Target, a DUF3227 domain-containing protein from Candidatus Bathyarchaeota archaeon: MLSENSHFVIEKLREIYESILYSSIGESAGRAVLLLLRRNLKRDPFIVLWEDPIAFHKALEKVLGVGARVLVRLLVNVLTESGLTINSDYFLELINRGAVEEIRSYLMKIADSHGKK

Starting nanobody, numbered sequentially along the chain: QVKLEESGGGSVQTGGSLRLTCAASGRTIENFVMGWFRQAPGKEREFVSGIGVFGVPMGYADSVKGRFTISRDNAKNTVDLQMNSLKPEDTAIYYCAARSVLRRGISPSDFQYWGQGTQVTVSS

A model of the two together, with the target as the first chain:
């Protein structure tokens, strides 16, 4: 269900993920990845990230191959420096196990830590 | 905290080459965008080149394209700037800087950690 709070979280996740993607492979390549994700998922990728993080991650792997895991590790490492207490291997394991509710809890914390007005 | 220390500066004749190295300590640079900036006398600090986390250059100032090459070595915790075909206009203090991947800009205000700078002087 998309509440007003969910829309806020989705937009903060978009900002964070785009910044990391652009800082990793450059803006042109990053924009191309986002277009491929949208075509693969047939929806806004960041709405899918929130609603079905497993589907998002699978699409990311299709587009980036092993680079998907590297990007997730970078995301977690940067956010751990901001105070989150999760390591990247654990987050990747949550994705592999399909632990949707726990993943969503961490996505909320990520958005909260960088969504302050 | 990331501490950044530049080396390799000095004096060189027009057409010469220098290689600047930025050595980082305190933290690894593997999760940072790294950049080189320069400041000539009487001018504002300007972007020279940047390099992304995966080692892909993120840009070069137009005045240095084709002459300067940025690279990074995460194992050594260093970033280099190879400067070829140097001109008197390249005379400046060169600064190494680090930026969070969560930021997007290439202006000085977007970079969080700075070295002390190294002088490069190119004579006629």
């Amino acid at each position: 269900m998309l509440s007003e709070n969910s829309h806020f979280v989705i937009e903060k996740l978009r900002e964070i993920y785009e910044s990391i993607l652009y800082s990793s492979i450059g803006e042109s390549a990053g924009r191309a990845v986002l277009l491929l994700l949208r075509r693969n998922l047939k929806r806004d990728p960041f709405i899918v990230l929130w609603e079905d993080p497993i589907a998002f991650h699978k699409a990311l792997e299709k587009v980036l191959g092993v680079g998907a895991r590297v990007l997730v590790r970078l995301l977690v490492n940067v956010l751990t420096e901001s105070g989150l207490t999760i390591n990247s291997d654990y987050f990747l394991e949550l994705i592999n196990r399909g632990a949707v509710e726990e993943i969503r809890s961490y996505l909320m914390k990520i958005a909260d830590s960088h969504g302050k007005k | 905290q990331v501490k950044l220390e530049e080396s390799g500066g000095g004096s060189v004749q027009t057409g010469g080459s220098l290689r600047l190295t930025c050595a980082a300590s305190g933290r690894t640079i593997e999760n940072f965008v790294m950049g080189w900036f320069r400041q000539a006398p009487g001018k504002e600090r300007e972007f020279v080149s940047g390099i992304g986390v995966f080692g892909v250059p993120m840009g070069y100032a137009d005045s240095v394209k084709g002459r300067f090459t940025i690279s990074r070595d995460n194992a050594k915790n260093t970033v280099d700037l190879q400067m070829n075909s140097l001109k008197p206009e390249d005379t400046a203090i060169y600064y190494c800087a680090a930026r969070s991947v969560l930021r997007r800009g290439i202006s000085p205000s977007d970079f969080q950690y700075w070295g002390q700078g190294t002088q490069v002087t190119v004579s006629s």

All structures and binding outcomes here were predicted by computation, and none was measured.

## Design 1: V33I/L102A

V33I/L102A was a large loss for predicted binding. In the starting binder, V33 in CDR1 lay against target S23, and L102 in CDR3 against target I20, V78 and H114. The variant could not be placed reliably. Alanine probably gave up hydrophobic packing, although neither replacement was tested alone. The starting nanobody remained the parent sequence.

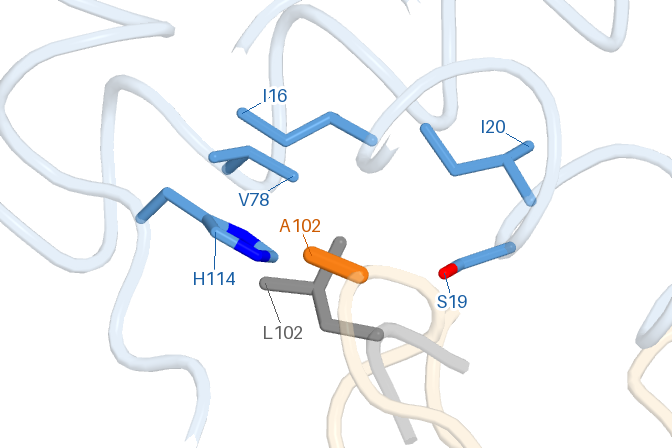
L102A beside target I16, S19, I20, V78 and H114, with the old side chain gray, the new one orange and target residues blue. Only one of the repeated predictions is pictured each time, with dashes for its possible hydrogen bonds; the description keeps to bonds found in a majority of the models.

## Design 2: V101K

V101K was predicted to make the binder far less potent than the parent sequence, and was dropped. V101 in CDR3 had nestled against target I20, S23 and V78, with a backbone hydrogen bond to S23. No dependable binding mode emerged, suggesting that this largely nonpolar site could not accommodate a long, charged side chain.

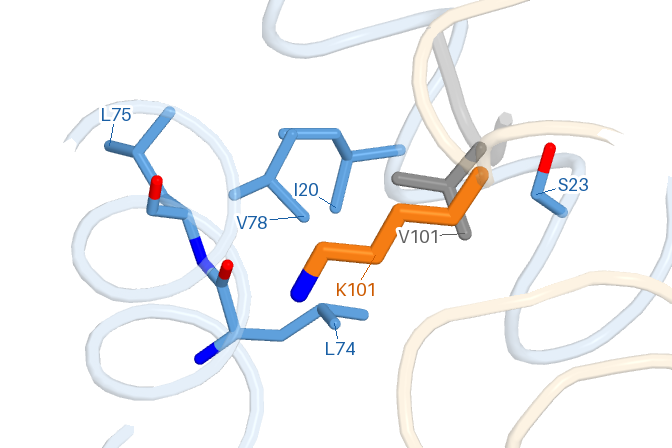
V101K laid onto the parent pose, with target I20, S23, L74, L75 and V78.

## Design 3: F54Y/V101Q

Modelled binding of F54Y/V101Q was impaired, so the parent sequence stood. F54 in CDR2 had touched target S24, I25, V70 and L71, whereas tyrosine kept only V70. Binder Q101 retained the backbone bond to target S23 but packed only against I20. Binder N31 also shifted from target L74 toward N77 and E81. Both replacements added polarity against hydrophobic surface, a likely reason for the thinner packing.

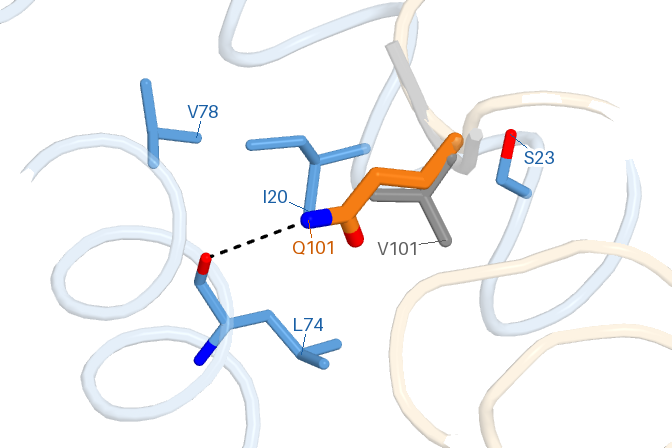
V101Q with target I20, S23, L74 and V78.

## Design 4: R27N/N31D

The predicted interface after R27N/N31D in CDR1 was more stable, and this design became the parent sequence. Binder position 27 gave up its salt bridge to target E81. Binder D31 kept the contact with target L74 and added a salt bridge to R73 and a hydrogen bond to N77. Elsewhere, binder F54 reached target G67 and binder R103 gained a backbone hydrogen bond to target S23. The credit could not be assigned to either replacement alone.

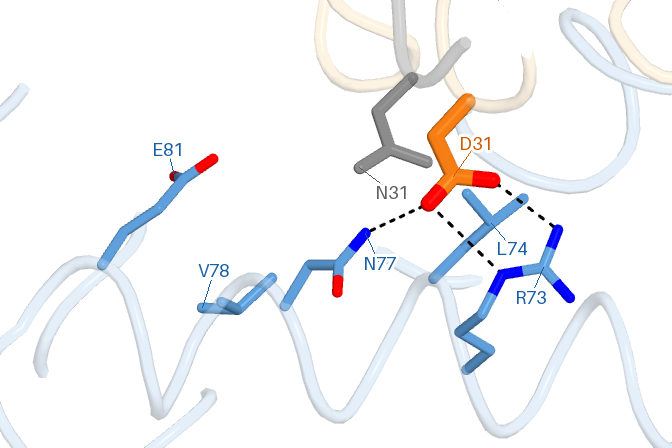
N31D with target R73, L74, N77, V78 and E81.

## Design 5: S100E/V101I/L102E/R104I

The S100E/V101I/L102E/R104I variant was predicted to associate far less readily, and was discarded. Binder R104 had formed a salt bridge with target E18, hydrogen-bonded to S19 and the E15 backbone, and leaned on Y22. Isoleucine cannot supply those polar bonds, and L102E put a charge where leucine had met target I20 and V78. Either might explain why no convincing complex formed.

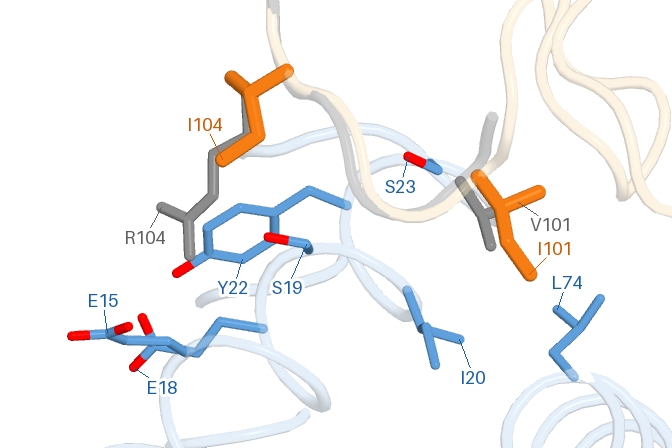
R104I and V101I laid onto the parent pose, with target E15, E18, S19, I20, Y22, S23 and L74.

## Design 6: V56N/R99S/S100G/L102I

V56N/R99S/S100G/L102I was a heavy loss for computed binding and was not kept. Binder V56 and S100 had only grazed the target, while R99 hydrogen-bonded to target S23 and binder L102 rested on target I20 and V78. The variant's placement was uncertain. Shortening R99 or loosening CDR3 with glycine may have contributed.

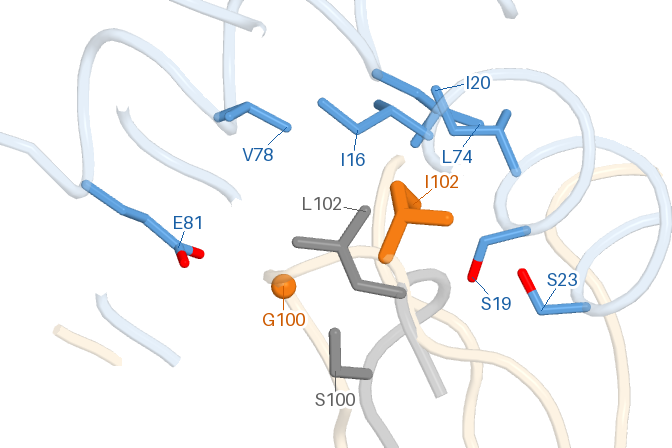
L102I and S100G near target I16, S19, I20, S23 and V78.

## Design 7: V53T/F54L/R99Q/R104I

V53T/F54L/R99Q/R104I left the binder much less potent in prediction, and the parent sequence was retained. Binder V53 and F54 had bonded backbone to backbone with target S23 and S24, their side chains covering nonpolar surface that included target I25, V70 and L74. These anchors changed together with both interface arginines, 99 and 104, and without a trustworthy pose the cause remained open.

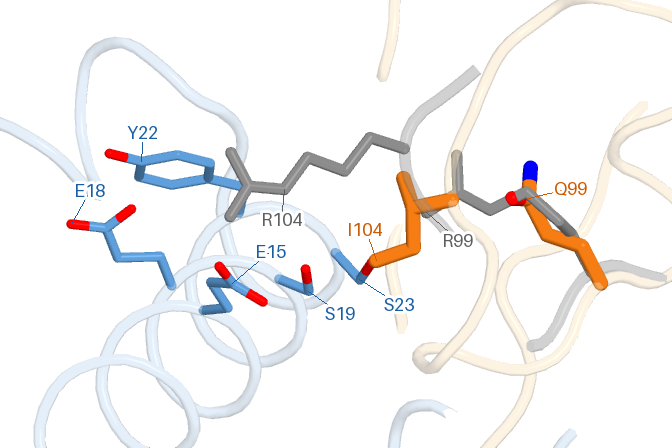
R104I and R99Q laid onto the parent pose, with target E15, E18, S19, Y22 and S23.

## Design 8: G52F

Predicted binding of G52F was improved, and the replacement was carried forward. This CDR2 glycine had scarcely reached target S23 and S24, whereas phenylalanine spread over S23, S24, I25 and G26, where a target helix runs into a loop. The ring probably filled vacant space, outweighing losses such as the contact of binder V53 with target L74.

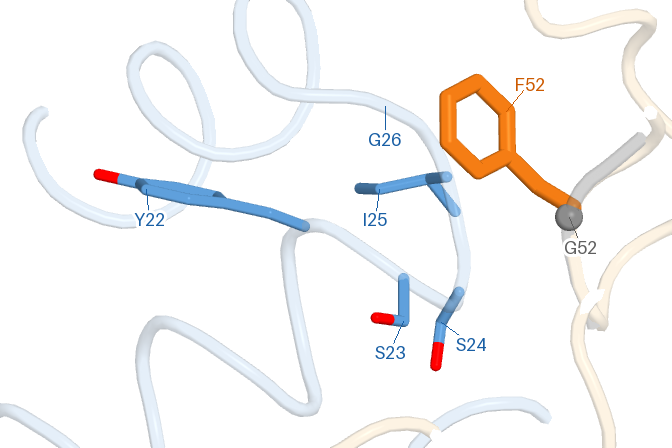
G52F with target Y22, S23, S24, I25 and G26.

## Design 9: D31N

The modelled interface after D31N was about as stable as before, and the parent sequence kept D31. Asparagine only brushed target R73, L74 and N77, losing the salt bridge and hydrogen bond, while binder V53 regained target L74. A negative charge at binder position 31 therefore seemed dispensable.

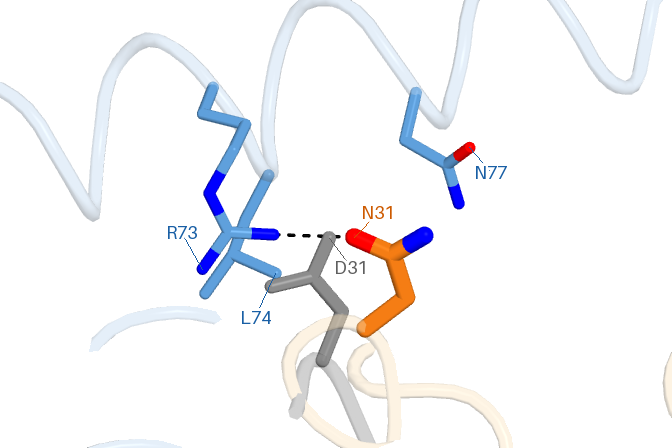
D31N with target R73, L74 and N77.

## Design 10: D31G/F52M/S100L/V101W

The D31G/F52M/S100L/V101W variant was expected to associate much less readily, and was set aside. It found no well-defined position on the target. Tryptophan may have been too bulky for the space binder V101 occupied among target I20, S23 and L74, but the binder also lost the D31 side chain and the F52 ring.

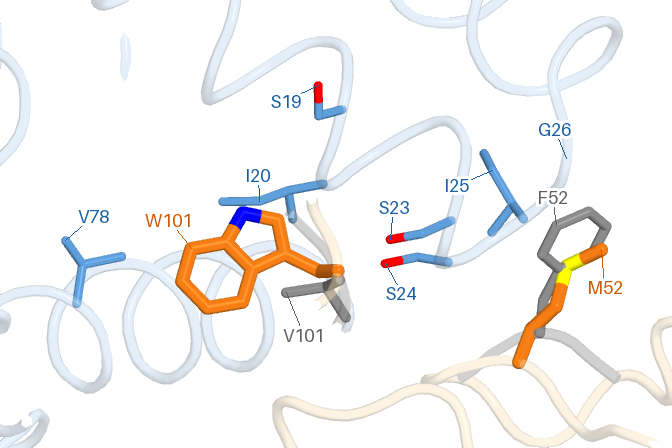
V101W and F52M with target S19, I20, S23 to G26 and V78.

## Design 11: E30D/F52R/L102M/R103N

E30D/F52R/L102M/R103N was a major loss for predicted binding and was not adopted. Binder R52 still covered target S23 to G26 and added a hydrogen bond to the Y22 backbone. Binder M102 extended its packing to target I16 and S19, while binder N103 lost the backbone bond to target S23. The contacts did not explain so large a drop.

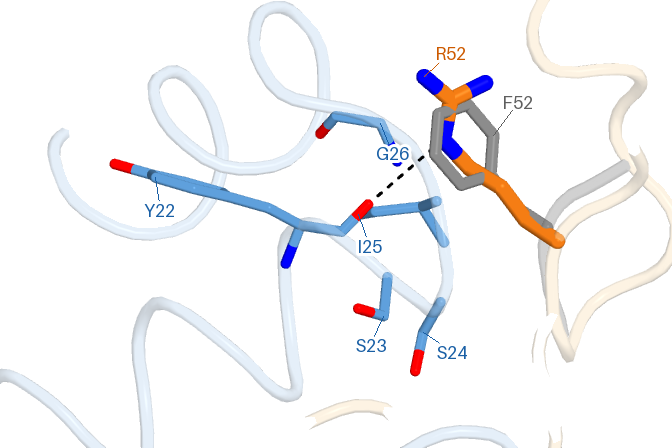
F52R with target Y22, S23, S24, I25 and G26.

## Design 12: E30D/D31Y/F52L/V53L

E30D/D31Y/F52L/V53L was computed to make the binder less potent, leaving the parent sequence in place. Binder Y31 lay against target L74 and N77 without aspartate's polar bonds, and binder L52 reached only target S23 and I25. Binder L53 preserved the backbone bond to target S23. Reduced coverage of the helix end was one plausible cost.

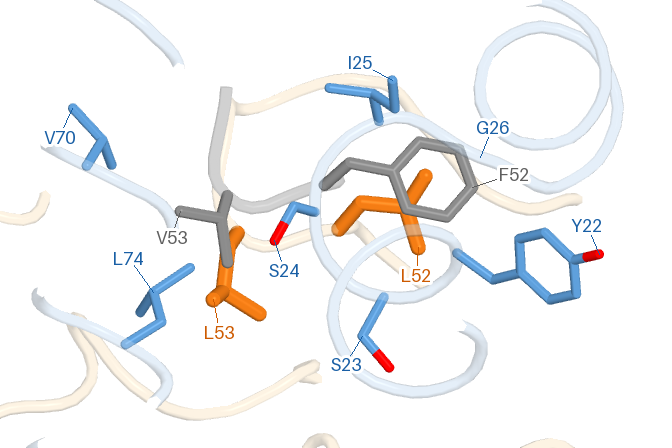
F52L and V53L with target Y22 to G26, V70 and L74.

## Design 13: V33H/F52H/V101Q/R104L

Modelled binding of V33H/F52H/V101Q/R104L was severely impaired, and the design was dropped. Binder V33, F52 and V101 had all pressed against target S23. Each became more polar, while R104L removed the group that bonded to target E15, E18 and S19. No reliable complex was available to separate these effects.

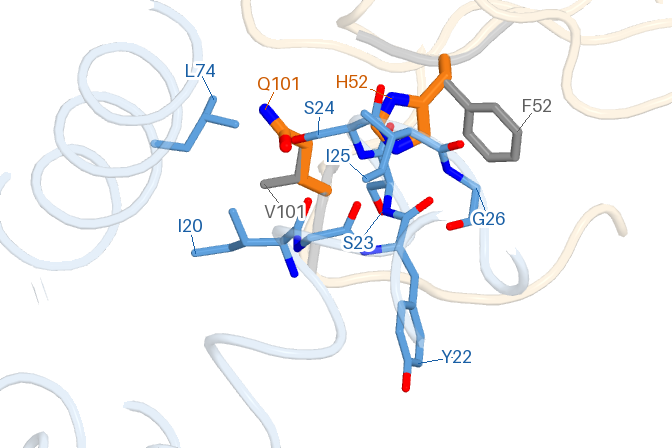
F52H and V101Q laid onto the parent pose, with target I20 to G26 and L74.

## Design 14: F52Y/L102N

The predicted interface after F52Y/L102N was far less stable, so neither replacement was kept. Binder Y52 covered the same residues as phenylalanine, but N102 left target I20, V78 and H114 to hydrogen-bond with E81. The CDR2 backbone pairing also slipped: binder V53 switched from target S23 to S24, and binder F54 lost its bond. Losing the hydrophobic anchor or adding the hydroxyl may have shifted the binder.

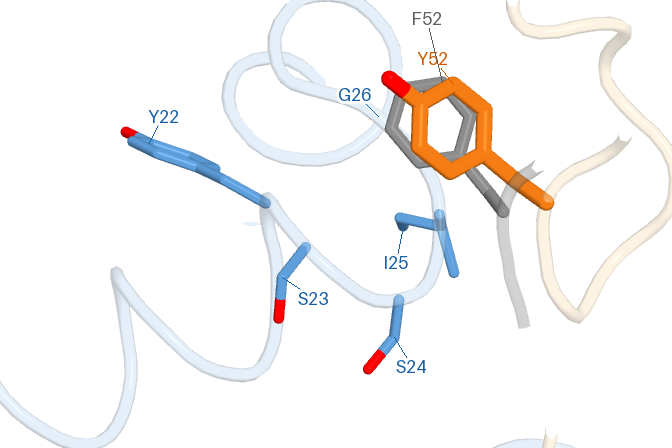
F52Y with target Y22, S23, S24, I25 and G26.

## Design 15: V33Q/V53M

The V33Q/V53M variant was predicted to associate far less readily, and was discarded. Binder V33 had sat against target S23, and binder V53 had bonded to that serine's backbone while touching target S24. The variant had no clear binding mode. Longer side chains perhaps crowded this close approach, although leucine at 53 had preserved the bond in design 12.

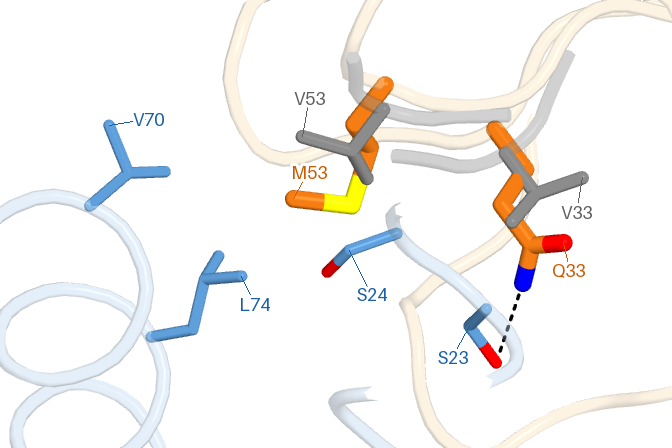
V53M and V33Q with target S23, S24, V70 and L74.

## Design 16: D31N/F54M/M58S/I106F

D31N/F54M/M58S/I106F was a gain for predicted binding and became the parent sequence. Binder M54 kept the backbone bond to target S24 and most of phenylalanine's packing, apart from target L71. Binder N31 hydrogen-bonded to target R73 and N77, and its neighbor E30 gained a salt bridge and a backbone hydrogen bond to R73. Binder positions 58 and 106 made no lasting target contact before or after. Closer engagement of target R73 may have helped, but D31N alone had been neutral, and the other replacements were not isolated.

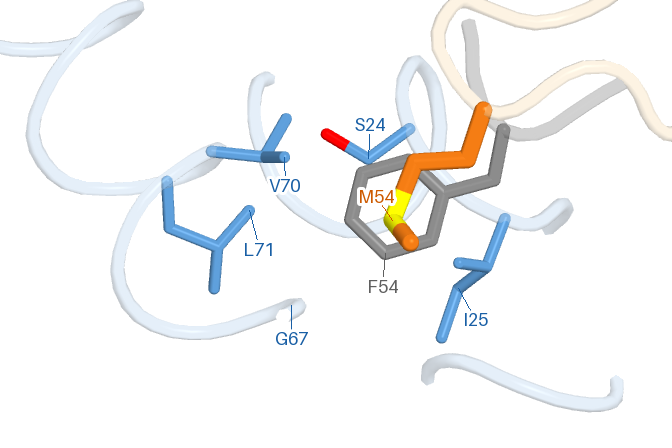
F54M with target S24, I25, G67, V70 and L71.

## Design 17: F52V/L102Q

F52V/L102Q was expected to render the binder less potent, and was not carried forward. Binder V52 still touched target S23 to I25 but fell short of G26. Binder Q102 kept target V78 and gained a backbone hydrogen bond to S19, but lost H114. The new bond apparently did not repay the reduced packing.

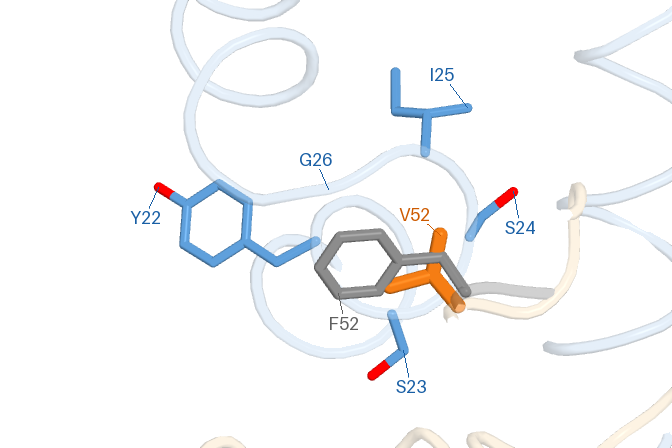
F52V with target Y22, S23, S24, I25 and G26.

## Design 18: R99Y

Computed binding of R99Y was sharply impaired, and the parent sequence stood. Tyrosine merely skimmed target S23, to which arginine had hydrogen-bonded. Binder R104 also lost its bonds to target E18 and S19, suggesting that R99 helped hold CDR3 in position.

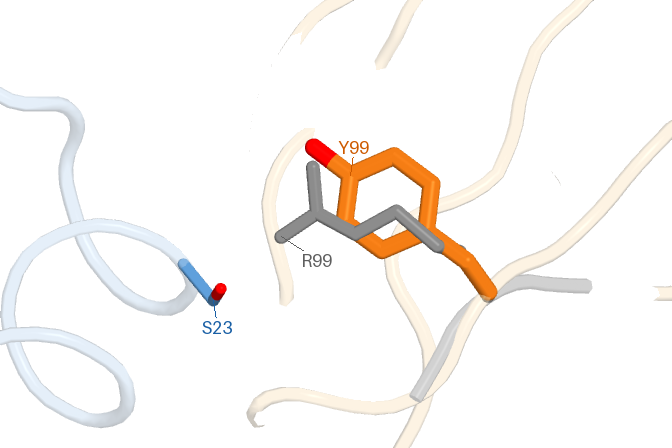
R99Y with target S23.

## Overall best design

Design 16 was the best, with predicted binding far better than at the start. It carried R27N/G52F/F54M/M58S/I106F, position 31 having returned to asparagine.

Its sequence: QVKLEESGGGSVQTGGSLRLTCAASGNTIENFVMGWFRQAPGKEREFVSGIFVMGVPSGYADSVKGRFTISRDNAKNTVDLQMNSLKPEDTAIYYCAARSVLRRGFSPSDFQYWGQGTQVTVSS

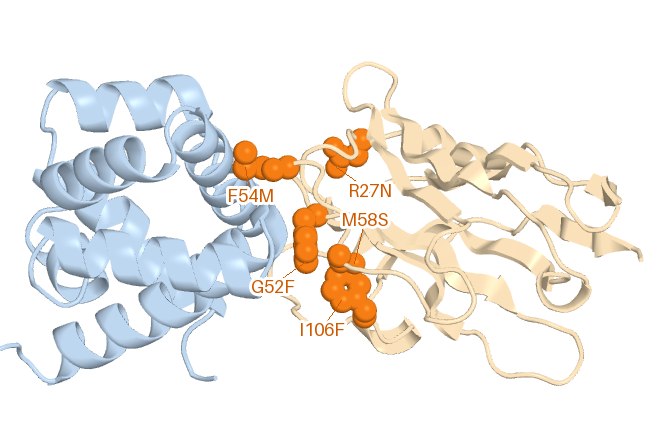
The whole final complex, with the target pale blue, the binder pale orange and side chains that differ from the start as orange spheres.

## What the predictions favored

The predictions favored a binder that enclosed the helix end around target S23. In CDR2, this meant phenylalanine at 52 across target S23 to G26, the only replacement shown to help alone. It also meant backbone bonds from binder 53 and 54 to target S23 and S24, with valine at 53 and methionine or phenylalanine at 54. In CDR1, the better designs kept a compact V33, with E30 and either asparagine or aspartate at 31 facing target R73 and N77.

In CDR3, the predictions favored aliphatic V101 and L102 against the patch formed by target I20, L74, V78 and H114. They also favored arginine at 99 for target S23, and at 104 for target E18, S19 and Y22.

The clearest replacements to avoid were V101K and R99Y, each very damaging to predicted binding by itself. Small or polar residues at binder 102, larger ones at 33 and nonpolar ones at 104 also fared poorly, though they were tried only alongside other changes.